# Fitting a minibinder to the UPF0201 protein AMQ74_00782

How does a small protein grip a surface where charged, polar and hydrophobic groups lie side by side? It must cover the nonpolar parts while compensating polar groups for the water they lose. That is the problem at this site, formed by loops and helices of the UPF0201 protein AMQ74_00782 from Euryarchaeota.

Target sequence: MRESKILEVISMRLLKNMSFKIKVSAEVKNTEDPMKVKKSILNIFPEIIIEEKEDEIIGYSEEDGVLSRFIELTYSEAIRDSVNMVLKEGARGDKISFSINKQAAYAGRLNLSKESPLGPIRVKIYIKDPCEFIDKIIPKTI

Starting binder: MARRRRKATDREVRAAVREVRSWGLSPHLAHPFPEGFFNEKLFSRRQRRALREAEREARAARRR

In silico complex, binder last:
């Protein structure tokens, strides 16, 4: 019935039940525009709080809804099974680590390729029971 | 402090070219070409031509 309402409820539960934190970073190469690299991050995490460094853009959040756009993209681009697998491959202890292609993100698309000659957006999510969390937010379609 | 801008080296341009070529690798993972992503004012005319050639090749690969 309401996809946006379901995502809101999931976000509220995550904040209520555990310490959620997300940190992203992306290197800004000499050939790249820092504003475009920042936009790449914001296209995936529009509510993330940005800090601009000399050669790097960093994002951080503990706030509600930070993952809503990321999750929505996995549904709209029909890549949930792939994203579920990549996130689980990057899950260790109480942390999930994965990478997002900067150029795809700038174009508004989600691509979790690890390889990029210009470096990726690196994402770290700190949460207890990472695999359970992954299955809740991005369930497999089988 | 403020980032110093400098002309792109050939190595840096080759990395950008490799990235652009990767955009033609898979139709299933394709995204719209990100217009204006690179700071091309730092490229020479020759380097800009190389980048445009890579873009053309990547677009052709998607339309196969």
């Amino acid at each position: 019935m309401r996809e946006s309402k379901i995502l809101e409820v999931i976000s509220m539960r995550l904040l209520k039940n555990m310490s959620f934190k997300i940190k992203v970073s992306a290197e800004v190469k000499n050939t790249e525009d820092p504003m475009k690299v920042k936009k790449s991050i914001l296209n995936i995490f529009p509510e993330i709080i940005i800090e601009e460094k000399e050669d790097e853009i960093i994002g951080y959040s503990e706030e509600d809804g930070v993952l809503s756009r990321f999750i929505e993209l996995t549904y709209s681009e029909a890549i949930r099974d792939s994203v579920n697998m990549v996130l689980k491959e990057g899950a260790r202890g109480d942390k999930i680590s994965f990478s997002i292609n900067k150029q795809a993100a700038y174009a508004g698309r989600l691509n979790l390729s690890k390889e990029s000659p210009l470096g990726p957006i690196r994402v770290k999510i700190y949460i207890k029971d990472p695999c359970e969390f992954i299955d809740k937010i991005i369930p497999k379609t089988i | 402090m403020a980032r110093r801008r400098r002309k792109a080296t050939d190595r840096e341009v080759r990395a950008a070219v490799r990235e652009v070529r990767s955009w033609g690798l898979s139709p299933h993972l394709a995204h719209p070409f990100p217009e204006g992503f690179f700071n091309e004012k730092l490229f020479s005319r020759r380097q800009r031509r190389a980048l445009r050639e890579a873009e053309r090749e990547a677009r052709a690969a998607r339309r196969r």

None of these binders has been made or assayed, so all structures and outcomes are predictions. Each mutant is built from, and compared with, the best design so far, called the template. Residues belong to the binder unless identified as the target's.

## 1. H31E, F37W, N39D

Q: What do the loop mutations H31E, F37W and N39D do to the starting design?

A: They give a predicted gain, and the mutant becomes the template. Trp37 keeps the contacts of Phe37 with target Glu32, Lys36, Gln103 and Tyr106 and also reaches target Val37 and Lys102. Its side chain hydrogen-bonds to target Glu32, and its backbone to that of target Asp33. Asp39 preserves a backbone bond to target Thr31, while Glu31 only grazes target Ala107 and Arg109, where His31 rested. The larger ring plausibly helps, but this mutant cannot separate the three effects.

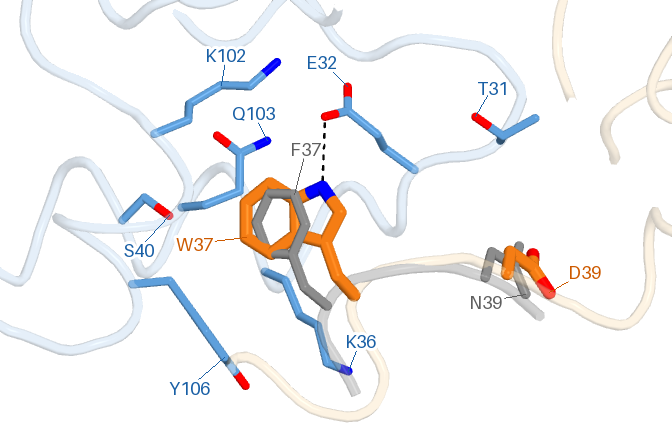
F37W and N39D, with old side chains gray and new ones orange, among blue target residues including Thr31, Glu32 and Tyr106. Each close-up shows one of several predicted models, with close polar atoms joined by dashes; only those that persist from model to model count as bonds in the text.

## 2. E12L, E19W, F43S

Q: How do E12L and E19W in the first helix fare with F43S in a loop?

A: The predicted loss is large, and the template stays. In the template, Glu12 hydrogen-bonds to target Asn30, Glu19 bonds to target Gln103 and Ser116, and Phe43 lies against target Thr31. The mutant cannot be placed reliably, so lost polar bonds and crowding by tryptophan are only possible causes.

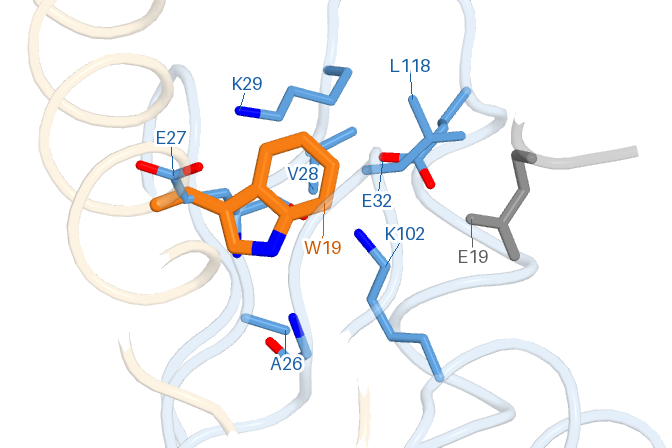
E19W laid onto the template's pose, near target Lys29, Glu32, Lys102 and Leu118.

## 3. R3Y, R5Y, R6H, E12H

Q: What follows from R3Y, R5Y and R6H in the N-terminal loop, plus E12H?

A: The mutant scores far below the template and is dropped. The arginines contacted target Pro34, Lys29 and Asn30, whereas their replacements hold nothing consistently. His12 still touches target Asn30, without the hydrogen bond. Trp37 also loses its backbone bond to target Asp33, suggesting that the disturbance spreads.

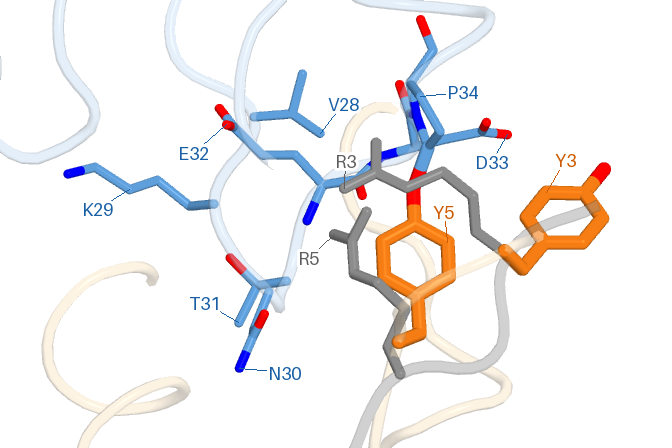
R5Y and R3Y beside the target stretch from Val28 to Pro34.

## 4. A8S, S22A

Q: What happens with A8S in the N-terminal loop and S22A in the first helix?

A: Predicted affinity is higher, and both are kept. Ala8 merely brushed target Asn30 and Thr31, but Ser8 hydrogen-bonds to that asparagine, as Glu12 stops doing so. Residue 22 has no lasting contact before or after, though alanine generally favors a helix. Either mutation could contribute.

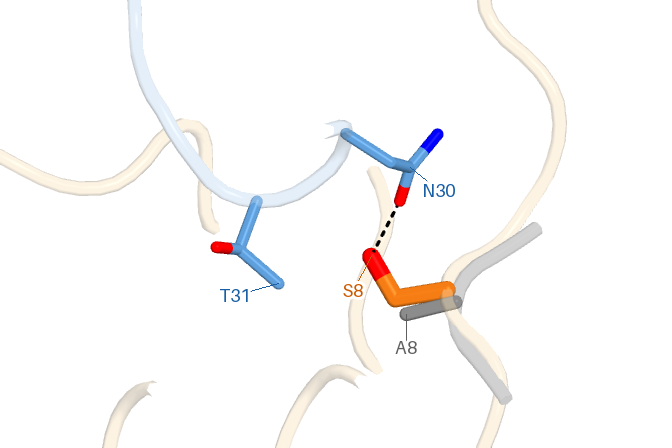
A8S beside target Asn30 and Thr31.

## 5. W23Y

Q: How does W23Y, an exchange of aromatic rings in the first helix, compare?

A: It is superior by the score and is carried forward. Trp23 lay against target Gln103 and Ala104, and Tyr23 retains only the glutamine. A smaller ring may fit this spot more comfortably, but the contacts do not explain the gain.

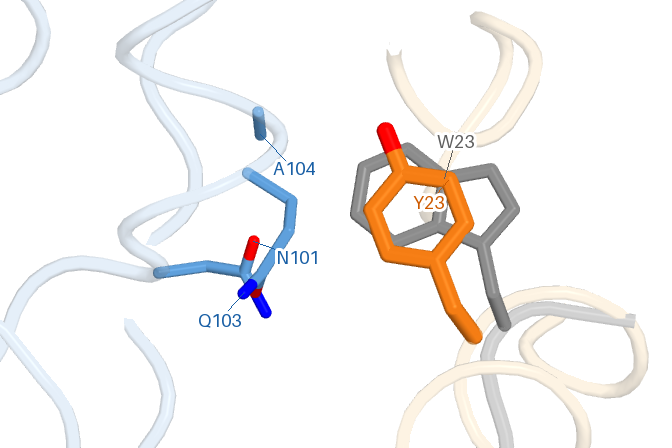
W23Y near target Asn101, Gln103 and Ala104.

## 6. A15F, E31Q

Q: What comes of pairing A15F in the first helix with the loop mutation E31Q?

A: The result is a predicted loss, so neither is kept. In this template Glu31 forms a salt bridge with target Arg109, which neutral Gln31 touches but cannot pair with by charge. Phe15 meets target Leu118 more fully than alanine did, while Arg18 leaves target Pro117. The missing charge or the added bulk could be responsible.

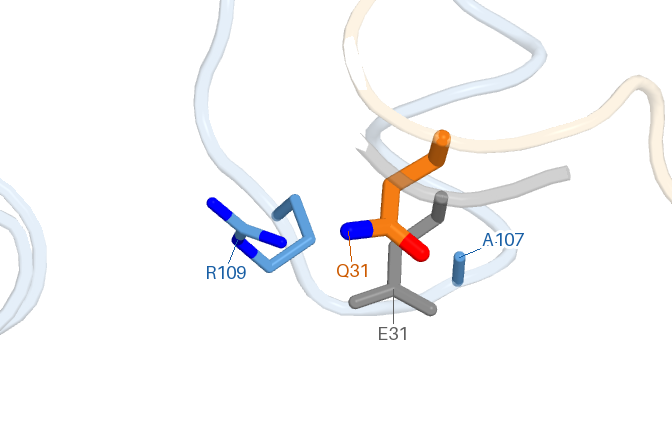
E31Q beside target Ala107 and Arg109.

## 7. Y23E

Q: What if Y23E puts a carboxylate in place of the ring in the first helix?

A: Predicted affinity is far lower, and Tyr23 stays. Glu23 gives up the contact with target Gln103, and the salt bridge from Glu31 to target Arg109 also disappears. Since tryptophan and tyrosine both reach the glutamine, this position appears to suit an uncharged aromatic face.

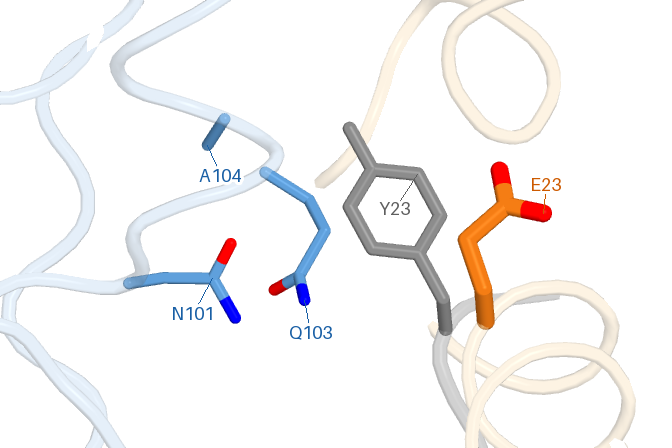
Y23E near target Asn101, Gln103 and Ala104.

## 8. H28V, P34N

Q: How does the central loop respond to H28V and P34N?

A: The mutant scores below the template and is set aside. Residue 28 skims target Asn111 in either form. Pro34 sat against target Gln103 and Tyr106, whereas Asn34 hardly reaches the former, and Trp37 loses its backbone bond to target Asp33. Proline may help shape this loop, although its effect is not isolated.

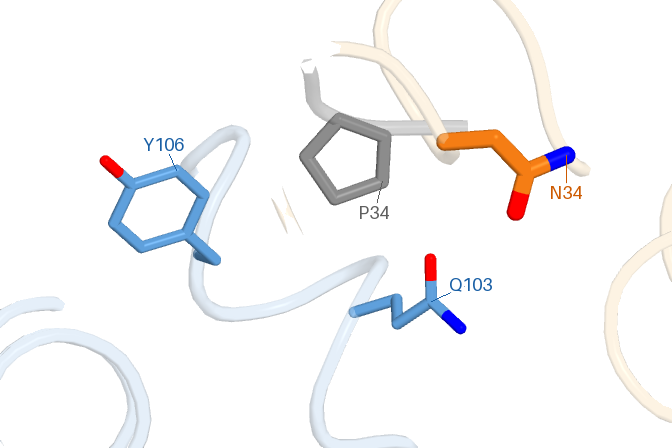
P34N beside target Gln103 and Tyr106.

## 9. K7I, E12K, E19D

Q: What is the effect of K7I in the N-terminal loop with E12K and E19D in the first helix?

A: It is a large predicted loss, and the template stands. Glu19 hydrogen-bonded to target Ser116 and the backbone of target Leu118. Asp19, a carbon shorter, only leans on that leucine. Ile7 loses lysine's faint contact with target Asn30, and Lys12 settles against target Thr31. Shorter reach may matter, but the whole binder shifts, obscuring the cause.

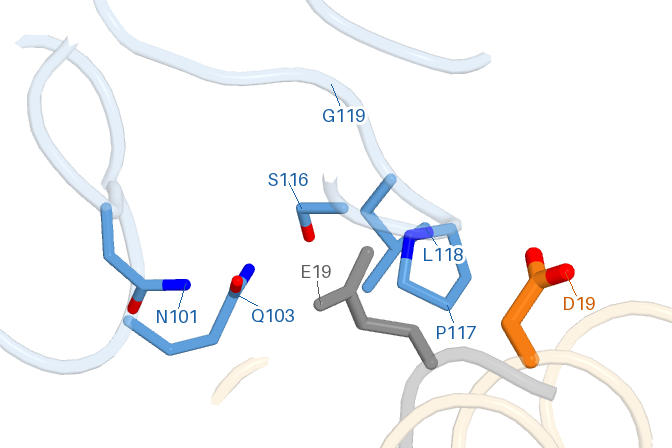
E19D near target Gln103, Ser116, Pro117 and Leu118.

## 10. A30T, F43M, R59N, R63A

Q: How do the loop mutations A30T and F43M fare with R59N and R63A in the second helix?

A: The mutant scores above the template and replaces it. Thr30 gains a light touch on target Asn111, and flexible Met43 covers target Thr31 as Phe43 did. Residues 59 and 63 remain off the interface, though their mutations reduce positive charge. These small contact changes offer no clear explanation.

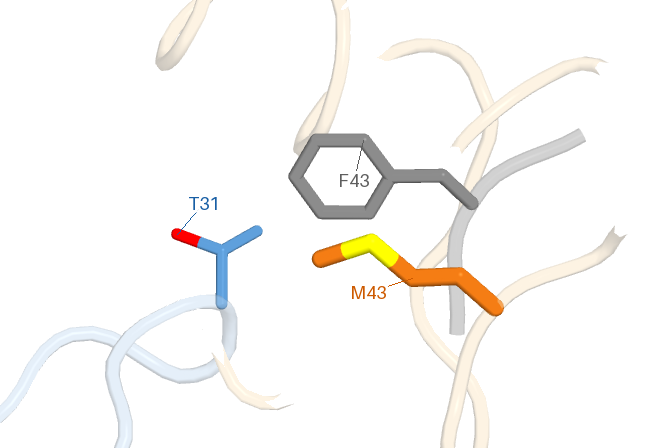
F43M beside target Thr31.

## 11. S26D, M43E

Q: What happens when S26D and M43E add acids at loop positions?

A: Predicted affinity is much lower, and both are discarded. Ser26 had no stable partner, while Met43 rested on target Thr31. No dependable model of the complex emerges. Glutamate may be a poor cover for threonine's methyl group, or Asp26 may repel target Glu115, but both ideas are conjecture.

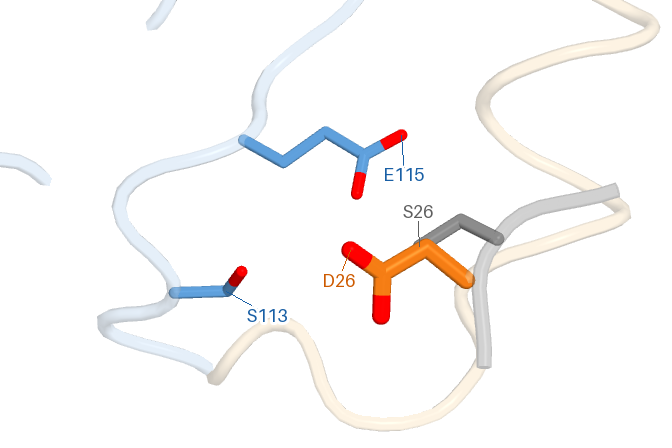
S26D laid onto the template's pose, near target Ser113 and Glu115.

## 12. A16L, S26Y

Q: What do larger side chains do, with A16L in the first helix and S26Y in the following loop?

A: The mutant is far inferior by the score and is not kept. Leu16 touches target Thr31 as alanine did, and Tyr26 newly reaches target Glu115 and Pro117. However, Glu19 loses that proline and Glu12 loses target Asn30. The extra bulk may displace the helix from a better fit.

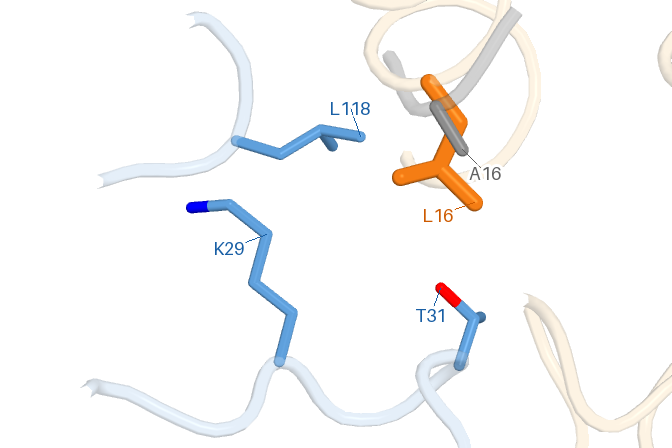
A16L near target Lys29, Thr31 and Leu118.

## 13. R62K

Q: How does R62K in the second helix compare with the template?

A: Predicted affinity is about the same, and the template is retained. Neither side chain engages the target and both are positive, which probably accounts for the tie.

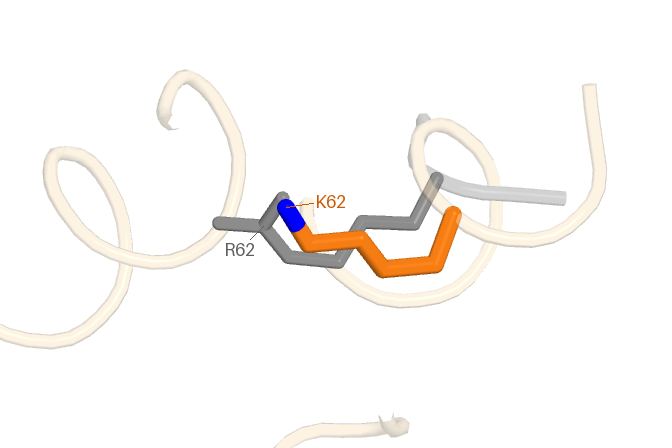
R62K, with no target residue close enough to draw.

## 14. R6N

Q: What does R6N do in the N-terminal loop?

A: It brings a predicted loss, so Arg6 remains. Arginine only grazes target Asn30 in this template, while Asn6 hydrogen-bonds to it through the binder's backbone. The contacts therefore leave the loss unexplained, though the removed charge might matter at longer range.

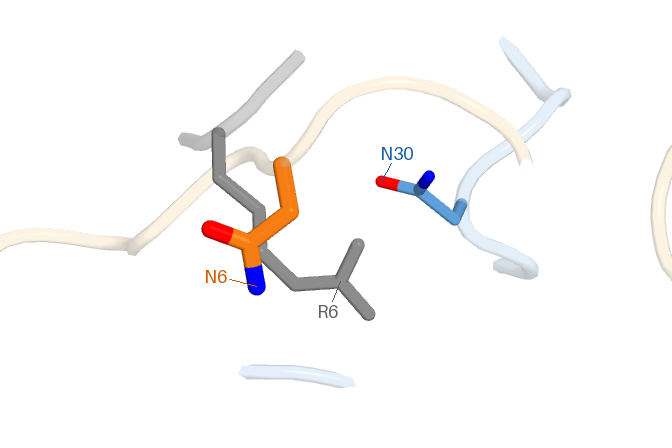
R6N beside target Asn30.

## 15. A22V, F33Y

Q: What results from A22V in the first helix and F33Y in the central loop?

A: The mutant scores below the template and is dropped. Residue 22 touches target Pro117 either way. Phe33 spanned target Gln103 and Leu118, while Tyr33 gains a hydrogen bond to the glutamine and leaves the leucine. Lost hydrophobic contact may outweigh the bond, or branched valine may strain the helix.

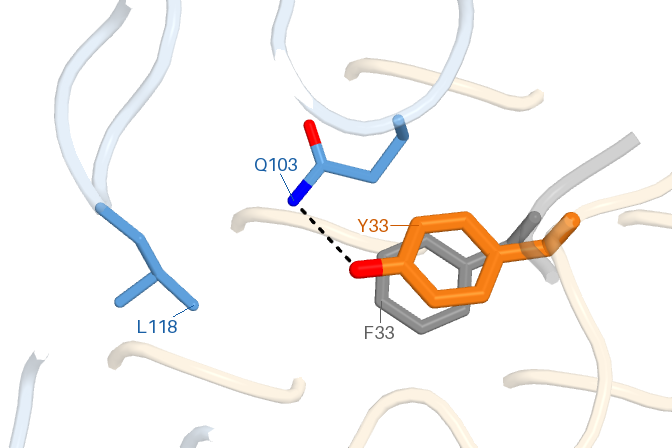
F33Y near target Gln103 and Leu118.

## 16. R6S, L29S, P34V, F38Y

Q: How do the loop mutations R6S, L29S, P34V and F38Y fare together?

A: Predicted affinity is lower, and none is kept. Ser29 loses leucine's contacts with target Asn101 and Pro117. Tyr38 holds target Thr31 and Glu32 but, unlike Phe38, misses target Leu118. Val34 keeps proline's partners, and Ser6 still brushes target Asn30. Thinner cover over the hydrophobic residues is a plausible, unisolated cause.

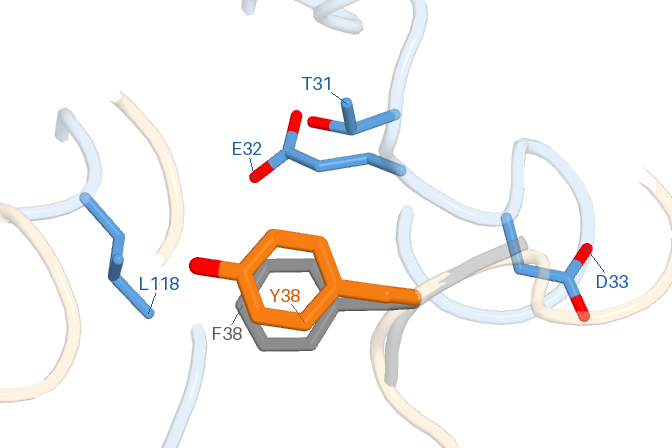
F38Y near target Thr31, Glu32, Asp33 and Leu118.

## 17. F33L

Q: What if F33L makes this loop residue aliphatic?

A: The mutant is inferior by the score, and Phe33 stays. Leu33 retains target Gln103 but loses target Leu118, just as Tyr33 did. Phenylalanine seems to offer both the length and the nonpolar tip needed to span the two.

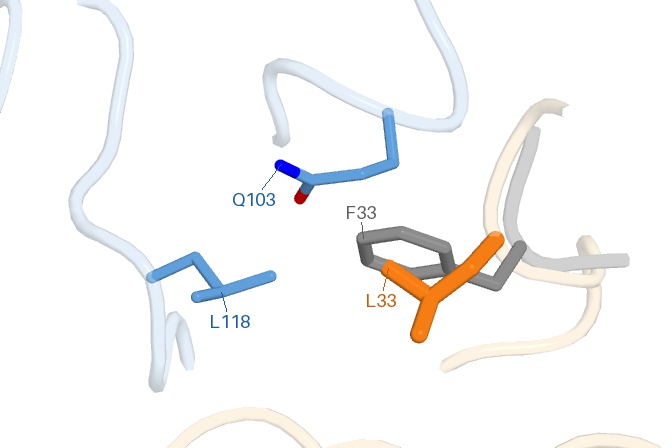
F33L near target Gln103 and Leu118.

## 18. E53R, R62K

Q: What is the effect of E53R and R62K in the second helix?

A: The mutant scores about level with the template, which stays. Neither position contacts the target before or after, which may be why even a charge reversal is tolerated.

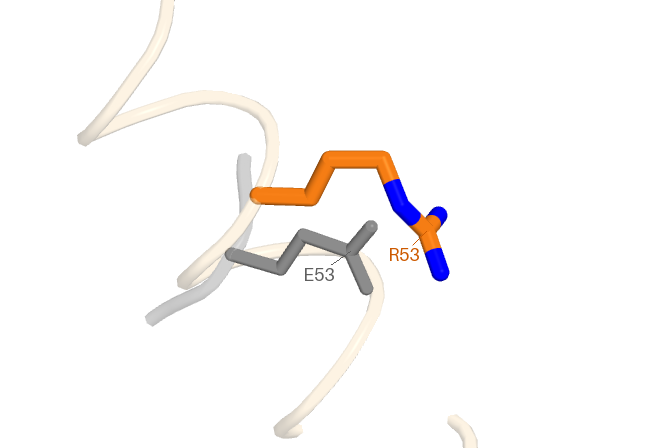
E53R, with no target residue near enough to show.

## 19. W37F

Q: What happens when W37F restores the starting residue in the central loop?

A: The predicted loss is large, and Trp37 stays. Phe37 still meets target Glu32, Lys102, Gln103 and Tyr106, but loses target Lys36 and Val37, along with the hydrogen bonds to target Glu32 and Asp33. This isolates a mutation from mutant 1 and suggests that the indole's breadth and NH donor suit this pocket.

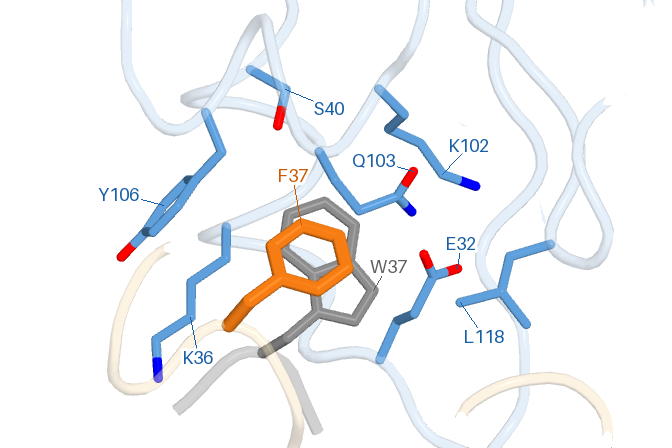
W37F among target Glu32, Lys36, Lys102, Gln103 and Tyr106.

## What this target wants from a binder

The best design is mutant 10, which scores far above the start and has a confidently predicted interface. It carries A8S, S22A, W23Y, A30T, H31E, F37W, N39D, F43M, R59N and R63A.

Final binder: MARRRRKSTDREVRAAVREVRAYGLSPHLTEPFPEGWFDEKLMSRRQRRALREAEREANAARAR

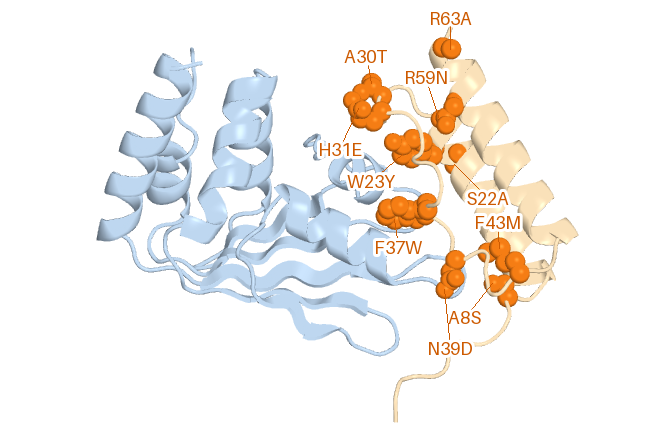
The final complex, with the target pale blue, the binder pale orange and side chains that differ from the start as orange spheres.

The predictions favor an aromatic interface, and single mutations support three choices. These are tryptophan at 37, bonded to target Glu32; tyrosine at 23, against target Gln103; and phenylalanine at 33, spanning target Gln103 and Leu118.

Combined mutations give less certain support to glutamate at 31 for target Arg109, and to glutamate at 19 beside target Pro117 and Leu118. They also favor nonpolar Leu29, Pro34, Phe38 and Met43, with small side chains at 15 and 16. Gly36 and Asp39 supply backbone hydrogen bonds to target Lys36 and Thr31, respectively.

The predictions disfavor an acid at 23, phenylalanine at 37, removal of Arg6, and the combinations tried that add bulk to the first helix or uncover target Leu118. The second helix, away from the interface, appears the most tolerant of change.